# Side-chain swaps in a minibinder against a spider CDK2-interacting protein-like target

The target was Cyclin-dependent kinase 2-interacting protein like, from Araneidae.

Target sequence: MSSKKLTGNKRIIHDSVVDLYNCIQKWKFLTSDCYSTVKSICLIKQNSLHDEDQNEAEEPISSFSELENLSCELLQKLKKLEAVAEKIRQIPRKLKSVRELSDLQQSTDENFDLELSKLSIICETSTEIEQMYTKEFKMKSNIAKEICILTKESQLTFFEAYWKYEPNIDREIVDSYLKRMIFILELHSQLS

Starting minibinder, 64 residues: PPEFLRRFPPEFLEAFLAALANDDDDDDGDIDADDIDFDEMEEAFENGNFRRFFALLSAYLRGQ

Modelled complex:
């Protein structure tokens, strides 16, 4: 049995929330991939610091070449993560445009105020999610630019943990907001 | 205290403090631990000014 066809603004809202969900899953995969490179960079630099303490500082050229390769790898992976962050950034902008058009189209349908209220919730929750990911990407980008030139073990340890824990993303809130938007739009069967 | 610190496990923050104690160079001596500007700390991180960021963070954590 074919499902009922979505039309107009309902289709755009539906697709935007599905896109947001998919972008967030892709972010998890890409940031985990970036993290493996970050760990490798940190390990090499930490070993270099320990070798200096033991007067074994004769591996700088080999370590430098490996660090250059890992830094290039991290920056390439970050370009993929940037593309996902940009997609996330565009989603609430599109949803706000749909809300604006819906306001202008006024309807005598008694469900109009309820549907507009649902769209407002979706705009607000998607905007809060977007702000978390935009800030986290900016911080990860800054870390990647500086991680190879750090000279202190404490700084390396902090940046490695920062990458792992993603402190600008409240995972409980993101998951709760995604579930709420999915419930409002009745998307459970499509996304589960 | 800044919201981003709450996302780190307490055992990590303890390990970070231990690593700070082992670091040779202490550039946070001019910073009053009772007068940490958390907006400046976050702005320093956002702008990539990590020398200032770590000076502020070290002073804050050592003052706890």

All structures and effects of sequence changes described here came from computational predictions, and none was measured.

## Round 1: E46Y

Glu46, in the binder's third helix, lay against the target's Lys135 and Met139. It formed a salt bridge with that lysine, and its backbone hydrogen-bonded to target Asn142.

The tyrosine version came out ahead in the prediction and became the template, the running best on which further swaps were made. Tyr46 gave up the salt bridge, kept the other contacts and also reached target Lys138. Lysines have long hydrocarbon stems, so a ring lying against them and a methionine was probably worth more than the charge pair.

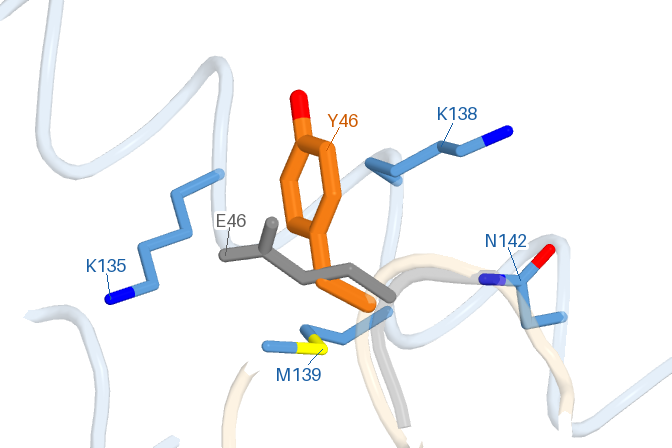
E46Y beside target Lys135, Lys138, Met139 and Asn142, with the old side chain in gray, the new one in orange and target residues in blue. Dashes in these pictures mark polar contacts in a single prediction; some don't hold up in repeat predictions, and the text doesn't count them.

## Round 2: F45W

Next door in helix 3, Phe45 sat against a hydrophobic patch formed by target Met139, Ile143, Phe158, Phe159 and Tyr162.

Predicted binding was about the same with tryptophan, and the template kept Phe45. The larger ring touched the same patch. Nearby, binder Tyr46 gained a hydrogen bond to target Asn168, while binder Glu42 lost a salt bridge to target Lys135. The site seemed to accept extra bulk without rewarding it.

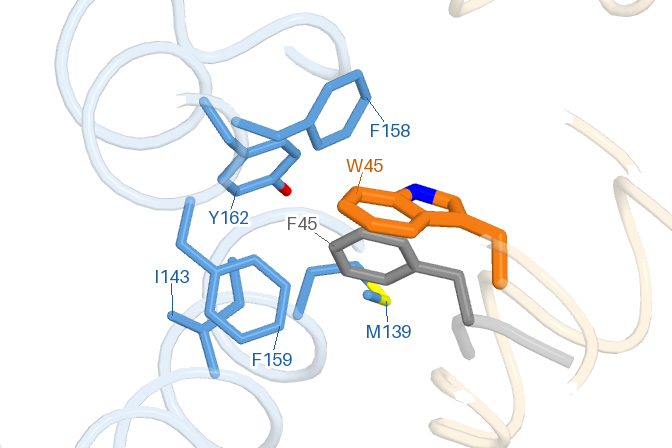
F45W among target Met139, Ile143, Phe158, Phe159 and Tyr162.

## Round 3: F54V

Phe54, in the binder's fourth helix, rested on target Gln155, Phe158 and Phe159.

This swap was predicted to impair binding and was dropped. Valine only grazed target Ser154 and Gln155, and the binder shifted its position, with its Phe45 leaving target Met139. The short side chain probably could not fill the space against the target's phenylalanines.

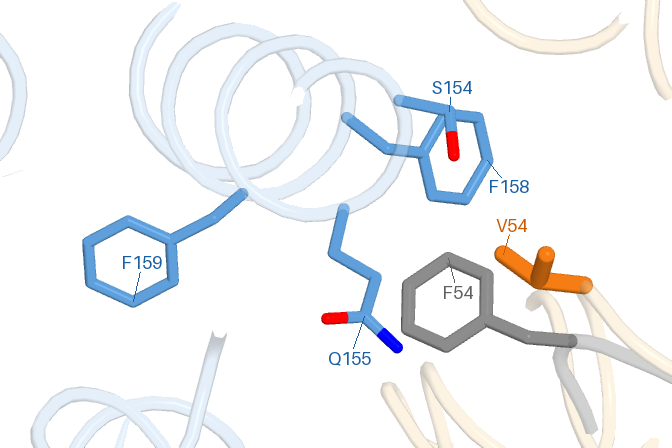
F54V with target Ser154, Gln155, Phe158 and Phe159.

## Round 4: F53L

The neighboring binder residue, Phe53, leaned on target Phe158.

Predicted affinity fell, so Phe53 stayed. Leu53 made no consistent contact with the target, although binder Phe4 now reached target Phe158. Leucine is hydrophobic and suits a helix, which suggests that the missing ingredient was the ring's reach or flat face.

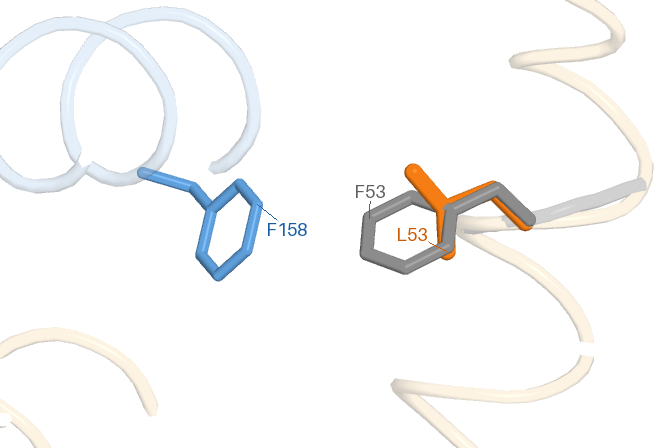
F53L next to target Phe158.

## Round 5: F16D

In the binder's second helix, Phe16 touched target Ser154 and Phe158. Aspartate replaced its ring with a short, charged group.

The variant finished roughly level in the prediction, leaving the template unchanged. Asp16 touched target Thr157 instead, while binder Leu17 and Leu20 both picked up target Phe158. Those leucines may have covered for the lost ring.

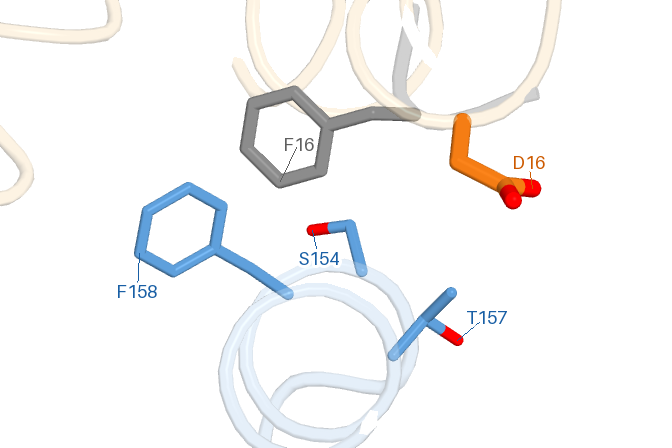
F16D alongside target Ser154, Thr157 and Phe158.

## Round 6: R7E

Arg7, in the binder's first helix, lay against target Pro167 and Asp170, with a hydrogen bond to the proline's backbone and a salt bridge to the aspartate.

With the charge reversed, the design was predicted to bind more weakly and was set aside. Glu7 still touched the proline, but it lost both polar interactions and put a negative charge near target Asp170. Repulsion between the acids was a likely cause.

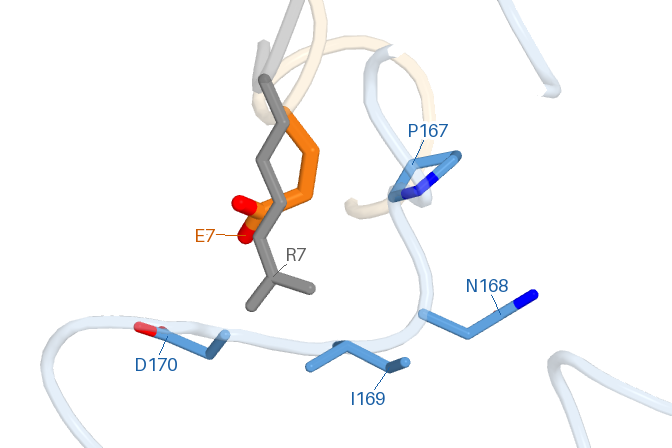
R7E near target Pro167, Asn168, Ile169 and Asp170.

## Round 7: F12M

Binder Phe12, in helix 2, contacted target Thr157, Phe158 and Ala161.

Predicted binding was stronger with methionine, and the template became F12M/E46Y. Met12 left target Thr157, kept Phe158 and Ala161, and extended to Tyr162 and Tyr165. Farther along the helix, binder Ala19 and Asn22 met target Glu153, the asparagine through a hydrogen bond, while binder Arg7 and Phe8 lost some contacts. Flexible methionine often fits well among aromatic rings, and here it may also have let the helix settle differently.

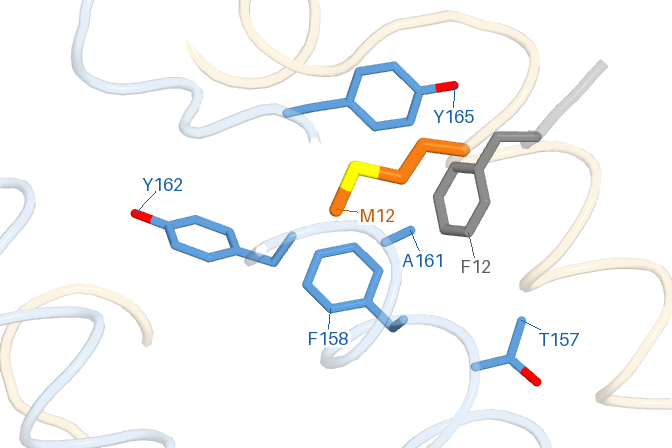
F12M with target Thr157, Phe158, Ala161, Tyr162 and Tyr165.

## Round 8: R7A

In the updated template, binder Arg7 no longer paired with target Asp170 and instead lay near the positive charge of target Lys135.

Alanine made little difference to predicted affinity and was not carried forward. Ala7 simply rested on target Pro167. The arginine therefore looked dispensable, and the earlier glutamate penalty may have come mainly from adding an acid, though the two swaps were made on different templates.

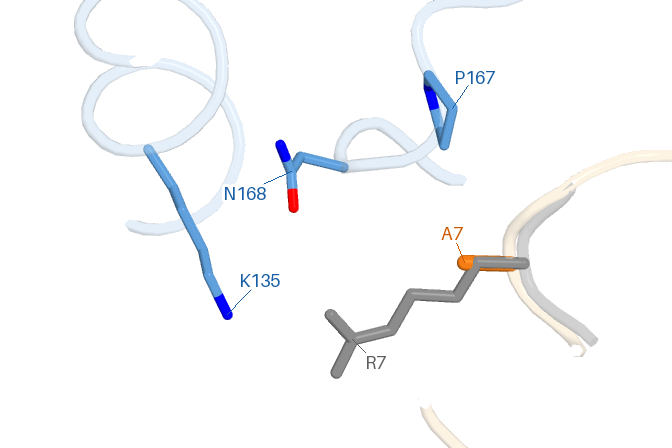
R7A with target Lys135, Pro167 and Asn168.

## Round 9: F54W

Binder Phe54, still against target Gln155, Phe158 and Phe159, was exchanged for a larger aromatic residue.

Tryptophan came out behind in the prediction, so the template held. Trp54 touched the same residues, but binder Ala19 and Asn22 lost target Glu153, and new salt bridges elsewhere apparently did not compensate. With valine also disfavored, the site seemed to need something close to phenylalanine's size and shape.

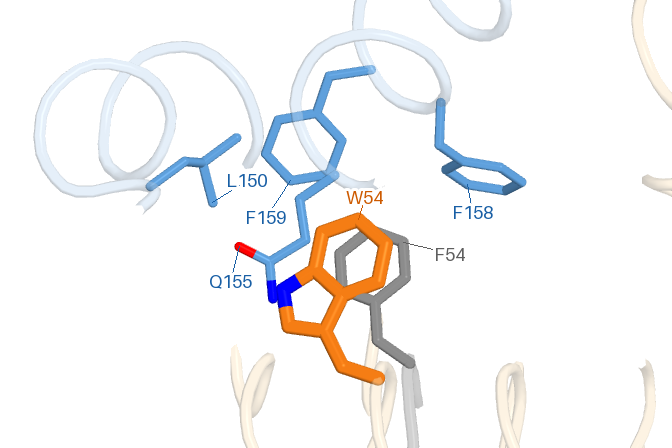
F54W beside target Leu150, Gln155, Phe158 and Phe159.

## Round 10: A19I

The small Ala19, in the binder's helix 2, sat against target Glu153 and Ser154.

Predicted affinity fell sharply, and the swap was discarded. Ile19 kept both contacts and added target Thr157, but binder Asn22 lost its hydrogen bond to target Glu153, and binder Asp23 no longer lay against target Lys152. The branched side chain probably acted as a wedge where the two proteins needed to approach closely.

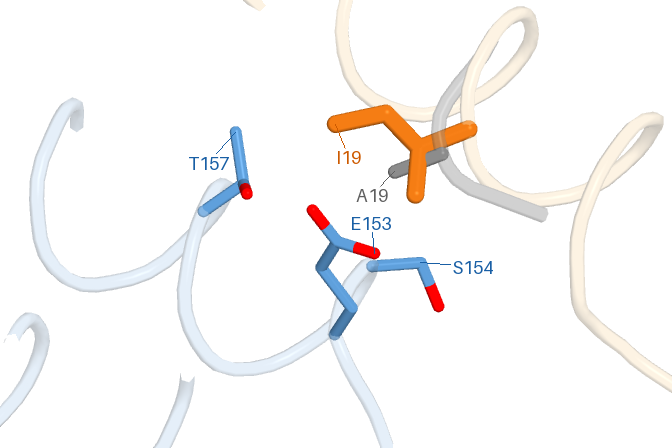
A19I against target Glu153, Ser154 and Thr157.

## Round 11: F50I

From helix 4, binder Phe50 spanned target Met139, Asn142, Ile143, Glu146 and Phe159.

Isoleucine gave weaker predicted binding, and Phe50 was retained. Of those target residues, Ile50 reached only Glu146 and Phe159, and binder Asn22 again lost target Glu153. A compact aliphatic group seemed unable to cover such a broad surface.

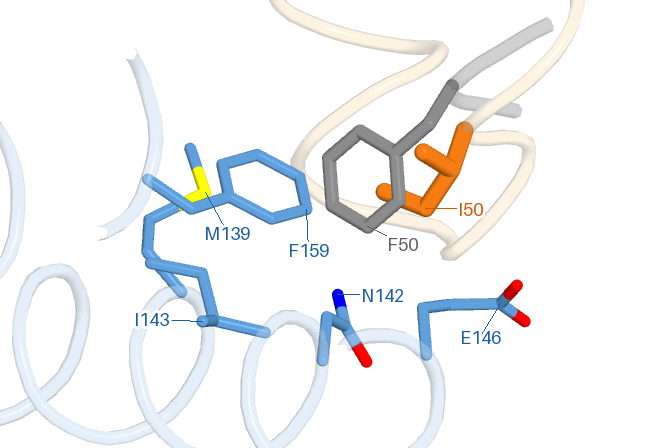
F50I amid target Met139, Asn142, Ile143, Glu146 and Phe159.

## Round 12: G48Y

Gly48, in the loop between the binder's third and fourth helices, only brushed target Asn142.

Tyrosine was predicted to improve binding, making the template F12M/E46Y/G48Y. Tyr48 lay across target Met139 and Asn142, although binder Phe45 lost touch with target Phe158. The gain plausibly came from covering surface that glycine had left open.

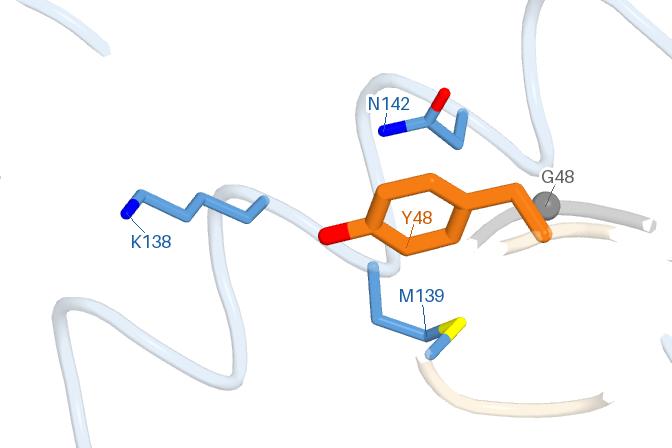
G48Y by target Lys138, Met139 and Asn142.

## Round 13: D25T

Asp25, in the binder's acidic loop after helix 2, formed a salt bridge with target Lys152.

The prediction barely distinguished this variant from the template, which kept Asp25. Thr25 hydrogen-bonded to the same lysine through its backbone. That particular charge pair seemed to add little, perhaps because other binder aspartates lay close by.

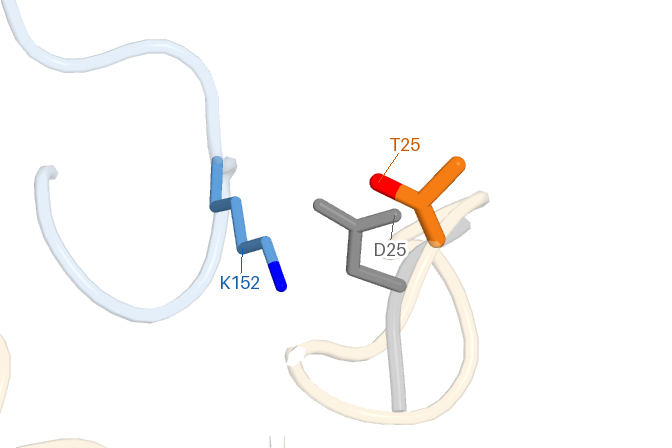
D25T next to target Lys152.

## Round 14: F16W

Binder Phe16, in contact with target Ser154 and Phe158, was this time enlarged.

The design was predicted to bind more weakly and was not kept. Trp16 retained both contacts and added a hydrogen bond to the serine's backbone. However, binder Asn22 lost target Glu153, and binder Phe50 lost target Ile143. Since aspartate had been tolerated on an earlier template, excess bulk here may have mattered more than having a ring.

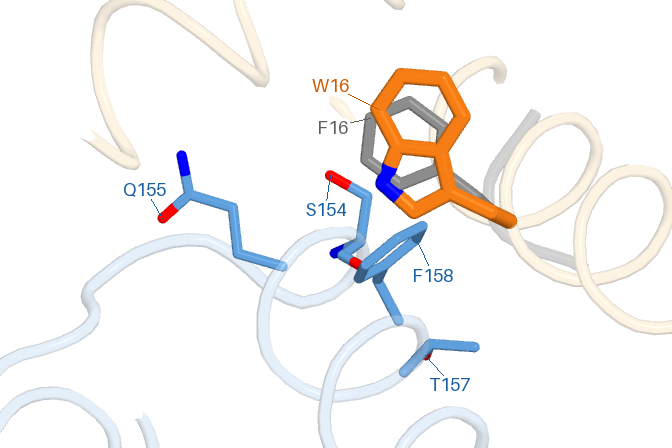
F16W with target Ser154, Gln155, Thr157 and Phe158.

## Round 15: P9K

Pro9, in the turn between the binder's first two helices, touched target Tyr165.

Predicted binding stayed about where it was, and Pro9 remained. Lys9 touched the same tyrosine, its hydrocarbon stem presumably standing in for the proline ring.

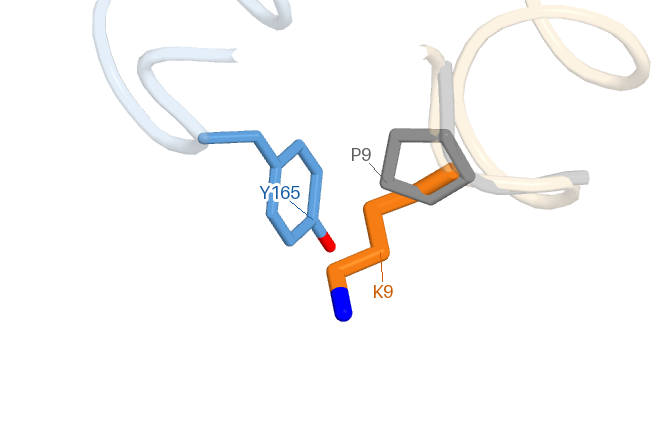
P9K beside target Tyr165.

## The best design overall

F12M/E46Y/G48Y was predicted to bind far more tightly than the starting design, and its interface was modelled with confidence.

Final sequence: PPEFLRRFPPEMLEAFLAALANDDDDDDGDIDADDIDFDEMEEAFYNYNFRRFFALLSAYLRGQ

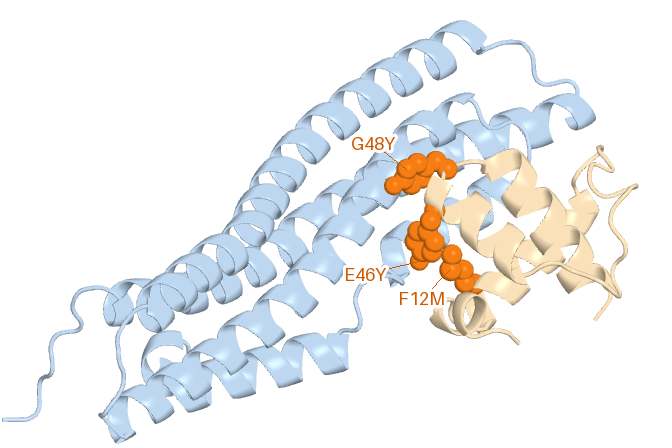
The whole final complex, with the target in pale blue, the binder in pale orange and the F12M/E46Y/G48Y side chains as orange spheres.

## What this target wants from a binder

The predictions favored a hydrophobic core around target Phe158, Phe159 and Tyr162. Phenylalanine beat every alternative tried at binder positions 50, 53 and 54, position 45 accepted phenylalanine or tryptophan, and position 12 did better with flexible methionine. Beside this core, tyrosines at binder positions 46 and 48 were preferred over the surface around target Met139.

Near target Glu153 and Ser154, the predictions favored a close fit, with small Ala19 and hydrogen-bonding Asn22 on the binder. The asparagine's contact vanished in several disfavored variants, though it was never tested directly. Binder positions 9 and 25 each tolerated the swap tried.

The changes to avoid, by these predictions, were smaller aliphatic residues at binder positions 50, 53 and 54, tryptophan at 16 or 54, an acid at 7 near target Asp170, and above all a bulky, branched side chain at 19.